The target is a lipoyl-binding domain-containing protein from Alphaproteobacteria. Its site centres on a strand with exposed alanine and methionine side chains, bordered by acidic residues and neighbouring loops.

Target sequence: MPIEIIMPKVDMDMDSGKLIAWHVGEGGKVEKGAPLFDIETDKAAMEIEAEADGHVHHRVAEGTVVPIGQPVAWLYAEGEAVGPPPTAAPAGSAGRGPV

Starting antibody Fv: VH: EVQLVESGGGLVQPGGSLRLSCAASGFTFSDYNMHWVRQAPGKGLEWVARIYIFYRFTRYADSVKGRFTISADTSKNTAYLQMNSLRAEDTAVYYCARDDYTRDSRRRSLAYWGQGTLVTVSS VL: DIQMTQSPSSLSASVGDRVTITCRASQDIFRPGKNRLAWYQQKPGKAPKLLIYWGSTLQSGVPSRFSGSGSGTDFTLTISSLQPEDFATYYCQQYLMLPWTFGQGTKVEIK

Folding the sequences together gives this model.
């Protein structure tokens, strides 16, 4: 089961963020700690790092405004079958890693 | 004109503490990110720490994690490096540097540097 | 951590010479659109000065005799016609992943 990549809360007054750039292409490989995407609020920008190794699929388009906690992409393990985008899990119960 | 001016370097004994300051001018301080980079005498460059000034998120090199703290005071346009439990291998010139990673630019390279301040850790 | 290895460690050259310095990253530092690679010049007692970012983009105010090339893991800094003010130490740096790491430096000296 793929890992949900979410719009993180980076500021206490934030309710959404704009995804402004991807550092990895659709289906591209990423390593834990590598840059994954950039976000901005009306105040500043921040680079978001990958929390695990994997292949990134179902990326939201650059320029999309996404509510905090909602998915921006999904992280698939090596060899994991890629299907349609999964249904997002509720906040605080997001699925983890391979099963 | 962008200017970064470090201060607070000096001679300190092992186990001691020192706080470096980086006074910034010529740009909107909270829009940017500040770094500390050090250079031991006769050696190359080593990245030490970064702060996203607005978000206050910090990252550290493993060699200083738990001993050094980067911070910023937006009312004074000044970044700091609090250095605790200093060791001889921390002896270096410490530079503050600014990248160009903002809402309008995604350039992480270090385009602006201060003049450096020398920290000597010796008995 | 990504290791950056420069070659040579030092070189001697005359004014007007073409100088090349190489830099190798221990892993691929290209991501869509850009190599996360910078070059700096440092003179004794001075802070580093950014010359090149994104592998090949010249920083504003840097003379056009400086150029960067390469992609992925192998990068080159070229000075097309060495000037007296170019005698310095040069560093490559990756800025893909923290900790950001620098090459060990290449000292360019007057022959």
């Amino acid at each position: 089961m793929p890992i949900e990549i979410i719009m993180p809360k980076v500021d206490m007054d934030m309710d959404s963020g704009k995804l402004i750039a991807w550092h990895v292409g659709e289906g591209g490989k990423v390593e834990k700690g590598a840059p994954l995407f950039d976000i901005e609020t009306d105040k500043a920008a921040m680079e978001i790092e990958a929390e695990a190794d994997g292949h990134v699929h179902h990326r939201v388009a650059e320029g999309t405004v996404v509510p905090i906690g909602q998915p921006v992409a999904w992280l698939y393990a090596e060899g994991e079958a890629v299907g349609p985008p999964p249904t997002a899990a509720p906040a605080g119960s997001a699925g983890r890693g391979p099963v | 004109e962008v200017q970064l001016v470090e201060s607070g370097g000096g001679l300190v004994q092992p186990g001691g503490s020192l706080r470096l300051s980086c006074a910034a001018s010529g740009f909107t301080f909270s829009d940017y990110n500040m770094h500390w980079v050090r250079q031991a005498p006769g050696k190359g460059l080593e990245w030490v720490a970064r702060i996203y000034i607005f978000y206050r998120f910090t990252r550290y090199a493993d060699s200083v994690k738990g001993r050094f703290t980067i911070s910023a005071d937006t009312s004074k346009n000044t970044a700091y490096l609090q250095m605790n439990s200093l060791r001889a291998e921390d002896t270096a010139v410490y530079y503050c540097a600014r990248d160009d990673y903002t809402r309008d630019s995604r350039r992480r390279s270090l385009a602006y540097w201060g003049q450096g301040t020398l920290v000597t850790v010796s008995s | 951590d990504i290791q950056m290895t420069q070659s040579p460690s030092s070189l001697s050259a005359s004014v007007g010479d073409r100088v090349t310095i190489t830099c190798r990253a221990s892993q691929d530092i290209f991501r869509p659109g850009k190599n996360r690679l910078a070059w700096y010049q440092q003179k004794p007692g001075k802070a580093p000065k950014l010359l090149i970012y994104w592998g090949s983009t010249l920083q504003s105010g840097v003379p056009s005799r400086f150029s960067g090339s390469g992609s992925g893991t192998d990068f080159t800094l070229t000075i097309s016609s060495l000037q007296p003010e170019d005698f310095a130490t040069y560093y490559c740096q990756q800025y893909l992943m923290l900790p950001w790491t620098f090459g060990q430096g290449t000292k360019v000296e007057i022959k």

All structures and outcomes here are computed predictions, unverified by experiment. Antibody residues carry H: or L: for the heavy or light chain, and target residues have no prefix. Numbering is sequential along each chain.

At the start, CDR-H2 and CDR-H3 cover the stretch from Lys43 to Glu47, while the light chain meets His23, Val24 and the loop from Gly33 to Pro35.

## Variant 1: L:Leu96Tyr

L:Leu96Tyr makes predicted binding stronger and is carried forward. In CDR-L3, the leucine rests on Pro35, whereas the tyrosine covers Ala34 as well. The broad ring probably fits this small, nonpolar patch better, even though L:Arg36 loses its hydrogen bond to His23.

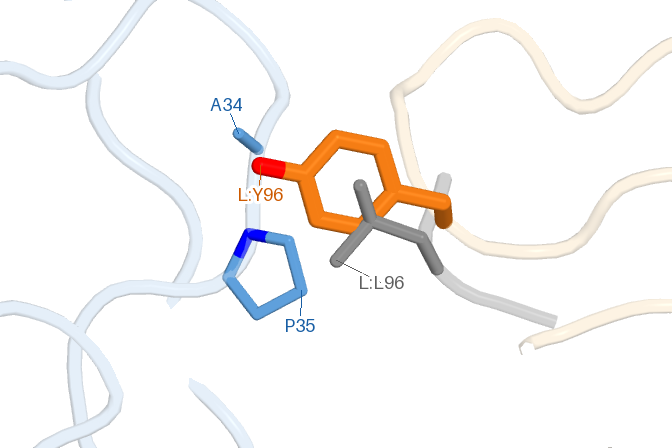
L:Leu96Tyr beside Ala34 and Pro35, with the old side chain gray, the new one orange and target residues blue. The close-ups each come from a single predicted structure, whose polar contacts are dashed; the text counts only contacts that most of the models share.

## Variant 2: H:Tyr55Phe/H:Tyr101Phe

Relative to the best design so far, H:Tyr55Phe/H:Tyr101Phe strengthens the predicted association, and both mutations are kept. Removing the hydroxyls costs hydrogen bonds from H:55 in CDR-H2 to the Ala44 backbone and from H:101 in CDR-H3 to Asp38. Both rings keep their packing around Ala45 and Met46, which suggests that it matters more than those bonds, though neither mutation can take the credit alone.

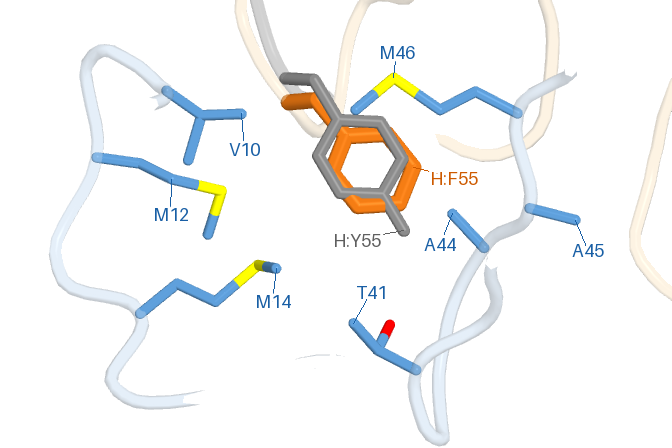
H:Tyr55Phe among Val10, Met14, Thr41, Ala44, Ala45 and Met46.

## Variant 3: H:Phe55Met/L:Leu98Ser

The modelled interface after H:Phe55Met/L:Leu98Ser is less stable, so the pair is dropped. Methionine still lies against Val10 and the central strand but loses Met14 and Thr41. In CDR-L3, serine gives up the leucine's packing against Gly33 and Glu49, and a backbone hydrogen bond to Gly33 goes too. Either loss could be responsible.

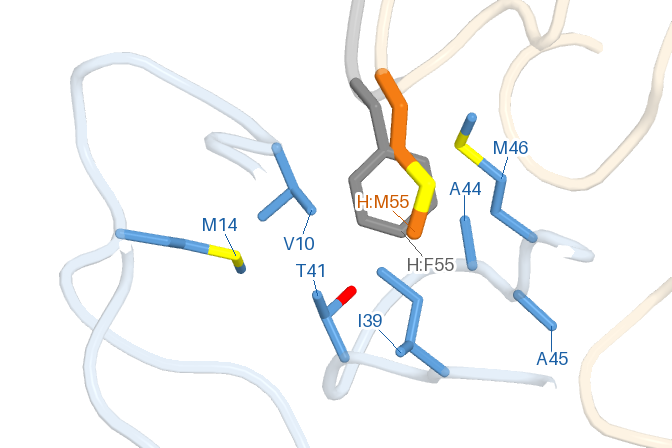
H:Phe55Met with Val10, Met14, Thr41 and Met46.

## Variant 4: H:Arg59His

H:Arg59His leaves predicted binding about the same, and arginine stays. This CDR-H2 arginine, paired with Glu49 at the start, now forms a salt bridge with Glu51, while histidine only grazes Glu49. The bridge apparently adds little, as is common when water competes for the charges.

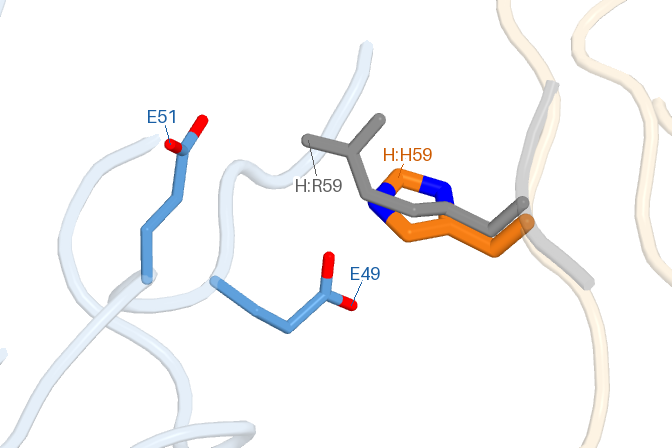
H:Arg59His near Glu49 and Glu51.

## Variant 5: H:Phe55Ile/H:Arg59Gly

Compared with the best design so far, H:Phe55Ile/H:Arg59Gly greatly weakens the predicted association and is discarded. Isoleucine holds only Val10 and Met46, losing Met14, Thr41, Ala44 and Ala45, and glycine removes the Glu51 salt bridge. Since histidine lost that bridge harmlessly, the missing ring is a likely cause, but glycine may also loosen the backbone.

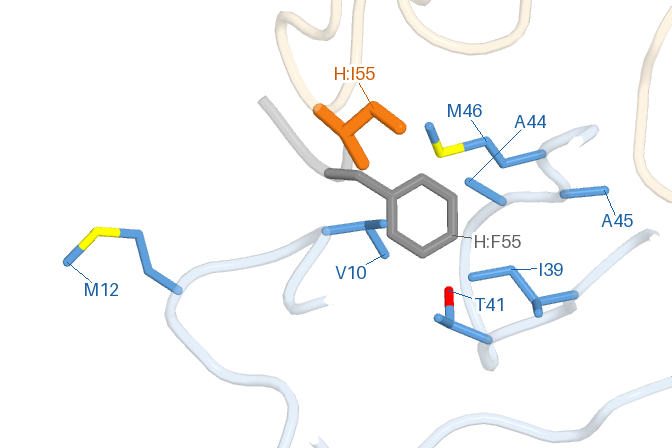
H:Phe55Ile with Val10, Thr41, Ala44, Ala45 and Met46.

## Variant 6: H:Phe101Leu/L:Tyr96Arg

After H:Phe101Leu/L:Tyr96Arg, the interface is expected to be less stable, and both rings stay. Leucine keeps Met46 and Glu47 but no longer reaches Ala45. Arginine hardly meets Pro35, where tyrosine covered both it and Ala34. Each change uncovers nonpolar surface, which plausibly outweighs a new salt bridge from H:Arg108 to Glu47.

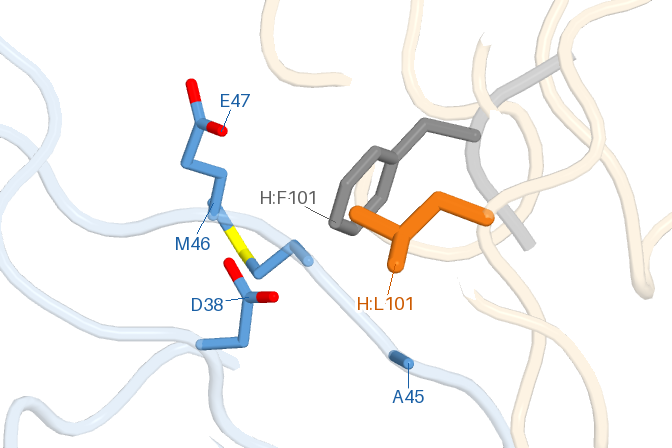
H:Phe101Leu beside Asp38, Ala45, Met46 and Glu47.

## Variant 7: H:Phe57Lys/L:Leu98Tyr

H:Phe57Lys/L:Leu98Tyr makes computed binding stronger and becomes the best design so far. In CDR-H2, lysine keeps Met46 and trades Pro8 and Ile48 for Val10. The tyrosine retains Glu49 but loses Gly33. Nearby, H:Phe54 and H:Phe55 pick up Asp11, while H:Arg50 loses its salt bridge to Glu49. Added positive charge may suit this acidic target, but these mixed contacts do not clearly explain the gain.

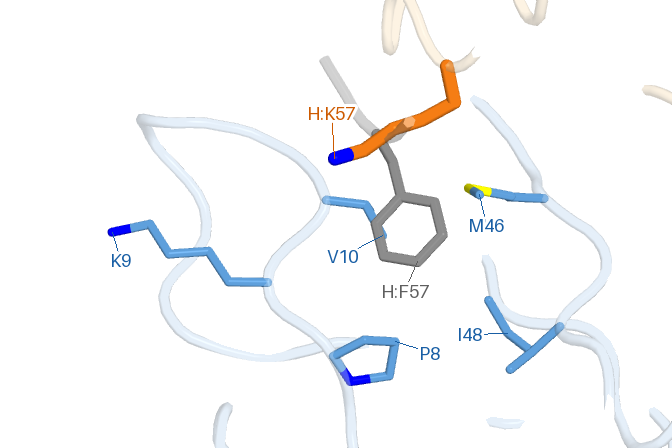
H:Phe57Lys with Pro8, Val10, Met46 and Ile48.

## Variant 8: H:Phe55Ile/L:Pro32Ser

Against the best design so far, H:Phe55Ile/L:Pro32Ser weakens the modelled association and is set aside. Isoleucine again covers less than the ring, this time losing Asp11, Thr41 and Ala45. In CDR-L1, serine keeps His23, releases Val24 and hydrogen-bonds to the Trp22 backbone. That bond seems insufficient to repay the lost packing.

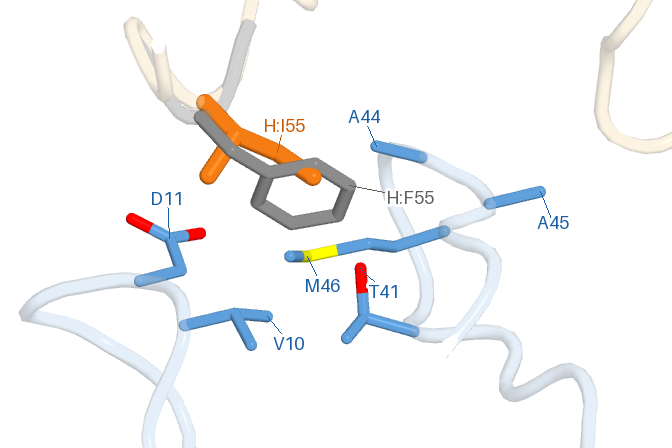
H:Phe55Ile among Val10, Asp11, Thr41, Ala45 and Met46.

## Variant 9: H:Arg106Ser/L:Tyr95Asp

The predicted interface after H:Arg106Ser/L:Tyr95Asp is about as stable as before, and neither mutation is adopted. Shortening the CDR-H3 arginine removes its contact with Ile20 and leaves serine just brushing Asp38. L:95 in CDR-L3 has no lasting target contact in either form. Both positions look peripheral.

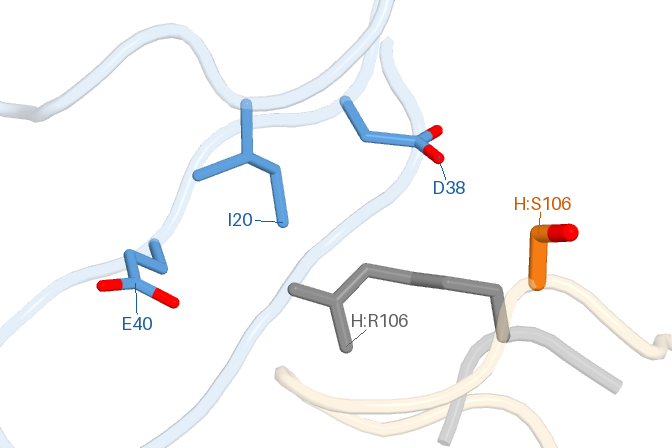
H:Arg106Ser near Ile20, Asp38 and Glu40.

## Variant 10: H:Asp104Glu/H:Arg106Ser

H:Asp104Glu/H:Arg106Ser makes essentially no difference to predicted binding, so the design stands. Neither acid at H:104 in CDR-H3 engages the target steadily, and serine again gives up Ile20. H:Arg108 gains a hydrogen bond to His23 and a salt bridge to Asp38, perhaps offsetting this and the lost contact between L:Tyr98 and Glu49.

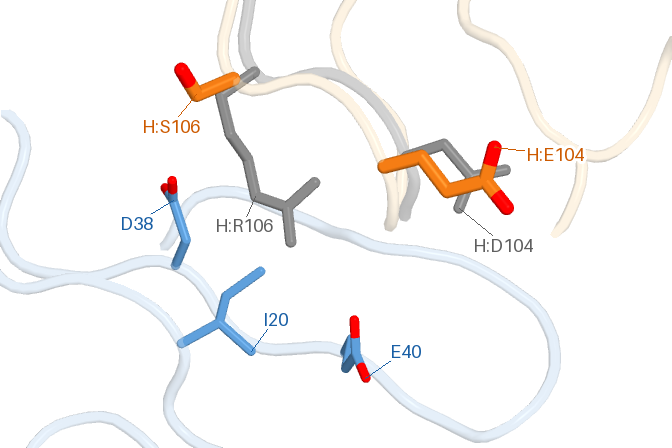
H:Asp104Glu/H:Arg106Ser with Ile20, Asp38 and Glu40.

## Variant 11: H:Tyr52Asp/H:Phe101Lys

Relative to the best design so far, H:Tyr52Asp/H:Phe101Lys weakens the computed association and is not kept. The CDR-H2 tyrosine lies against Met46 and hydrogen-bonds to the Glu47 backbone, whereas aspartate scarcely reaches the strand. Lysine exchanges the phenylalanine's packing across Asp38, Ala45, Met46 and Glu47 for a hydrogen bond to the Ala45 backbone. Charged groups are probably poor substitutes for rings around this methionine.

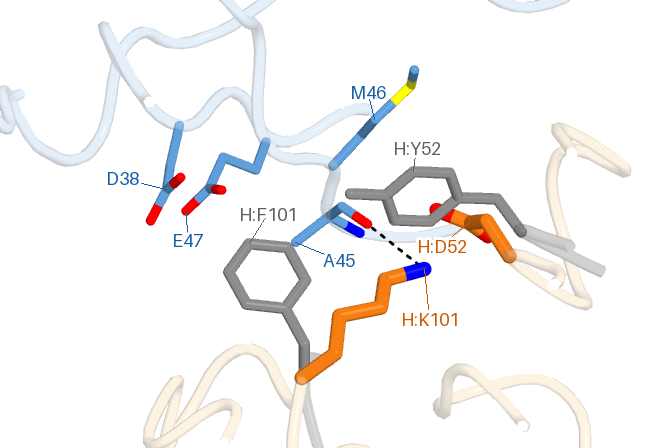
H:Tyr52Asp/H:Phe101Lys beside Asp38, Ala45, Met46 and Glu47.

## Variant 12: H:Phe55Tyr/L:Arg36Lys

With H:Phe55Tyr/L:Arg36Lys, the modelled interface is less stable, and the pair is rejected. Tyrosine keeps most of the ring's packing and restores hydrogen bonds to Thr41 and the Ala44 backbone. In CDR-L1, arginine hydrogen-bonds to His23, leans on Pro35 and forms a salt bridge with Glu47, while lysine only skims His23. Losing that network could explain the result, as could the cost of stripping water from the hydroxyl.

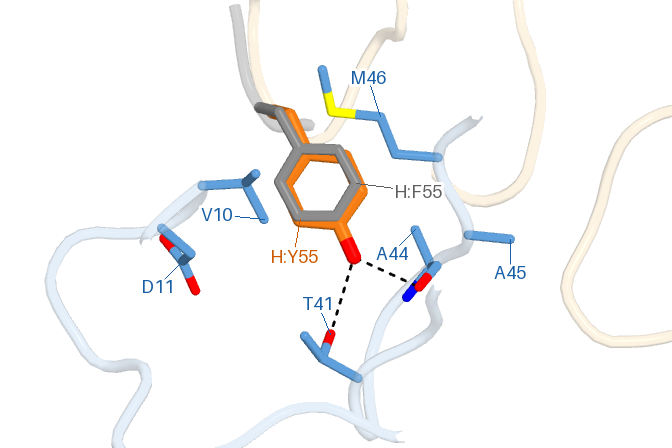
H:Phe55Tyr with Val10, Asp11, Thr41, Ala44 and Met46.

## Variant 13: H:Arg50Asn/H:Phe54Met

H:Arg50Asn/H:Phe54Met makes predicted binding weaker, so both CDR-H2 residues stay as they were. Methionine keeps Lys43 and Ala44 but loses Asp11. The arginine has only a marginal contact with Glu49, which asparagine lacks, and L:Tyr98 also parts from Glu49. The arginine may help through its charge or by supporting its neighbours, but the two mutations cannot be separated here.

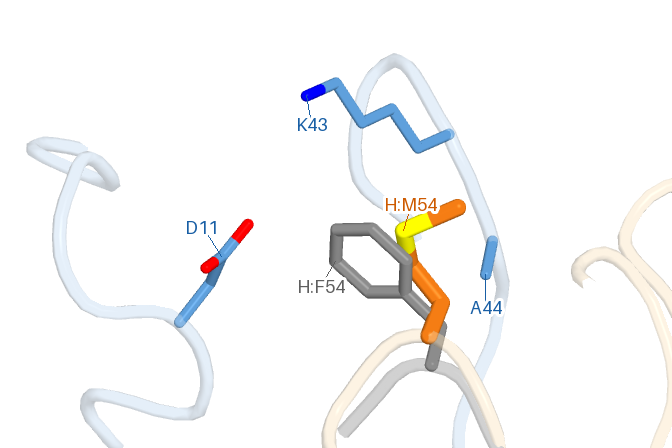
H:Phe54Met beside Asp11, Lys43 and Ala44.

## Variant 14: H:Phe54His

Compared with the best design so far, H:Phe54His does not appreciably alter the predicted association, and phenylalanine is retained. Histidine preserves the packing against Lys43 and Ala44 and meets Asp11 through a hydrogen bond. This partly charged edge of the site appears to accept either ring.

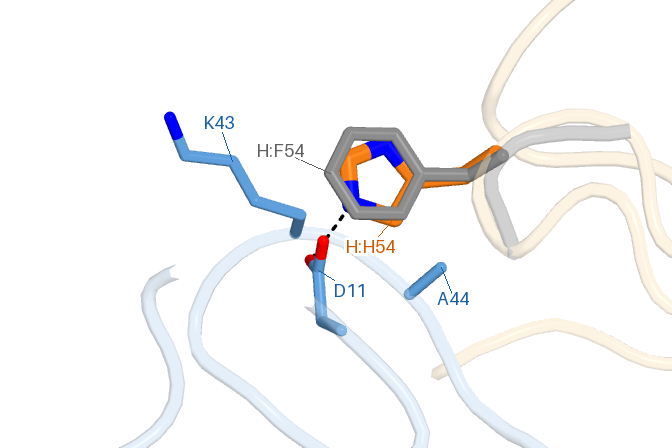
H:Phe54His beside Asp11, Lys43 and Ala44.

## Variant 15: H:Tyr52Phe/H:Arg106Phe

The interface after H:Tyr52Phe/H:Arg106Phe is predicted to be far less stable, and the pair is dropped. H:Phe52 lies against Met46 and Glu47 but cannot make the tyrosine's hydrogen bond to the backbone. H:Phe106 keeps Ile20 and extends onto Ala45, while H:Phe55 loses Asp11 and Thr41, and H:Phe101 loses Glu47. The missing hydroxyl, crowding by the new ring, or both may disturb the central packing.

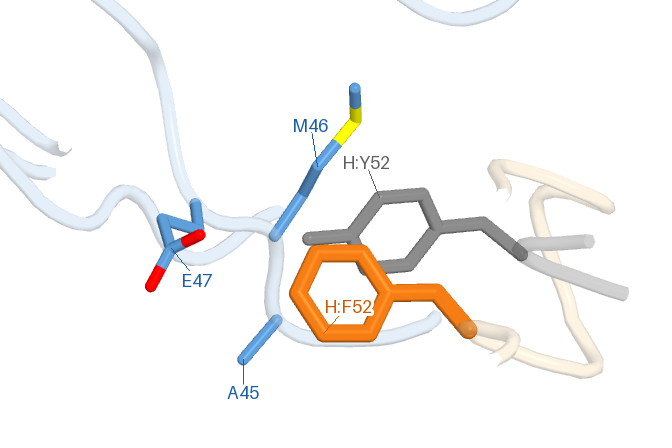
H:Tyr52Phe with Ala45, Met46 and Glu47.

## The final design

The overall best is variant 7, which carries H:Tyr55Phe/H:Phe57Lys/H:Tyr101Phe/L:Leu96Tyr/L:Leu98Tyr. It is predicted to bind far better than the starting antibody, and its interface is modelled with confidence.

Final sequence: VH: EVQLVESGGGLVQPGGSLRLSCAASGFTFSDYNMHWVRQAPGKGLEWVARIYIFFRKTRYADSVKGRFTISADTSKNTAYLQMNSLRAEDTAVYYCARDDFTRDSRRRSLAYWGQGTLVTVSS VL: DIQMTQSPSSLSASVGDRVTITCRASQDIFRPGKNRLAWYQQKPGKAPKLLIYWGSTLQSGVPSRFSGSGSGTDFTLTISSLQPEDFATYYCQQYYMYPWTFGQGTKVEIK

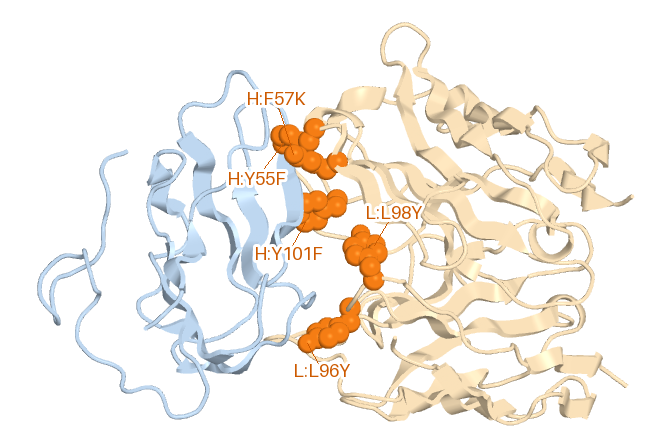
The final complex, with the target pale blue, the binder pale orange and side chains that differ from the start as orange spheres.

## What this target wants from a binder

The predictions favor aromatic rings over the strand from Ala44 to Glu47: phenylalanine at H:55 and H:101, and tyrosine at H:52, where it hydrogen-bonds to the target backbone. These preferences are inferred from paired mutations. The cleanest evidence is for tyrosine over leucine at L:96, against Ala34 and Pro35.

Around that core, the favored design has arginine at L:36, reaching His23 and Glu47, and combines lysine at H:57 with tyrosine at L:98. The rim allows some freedom, with histidine tolerated at H:54 and H:59, and serine at H:106.

The predictions argue against replacing the central rings with aliphatic or charged side chains, and especially against the pairs H:Phe55Ile/H:Arg59Gly and H:Tyr52Phe/H:Arg106Phe. New hydrogen bonds or salt bridges elsewhere do not rescue the variants that lose packing on the central strand.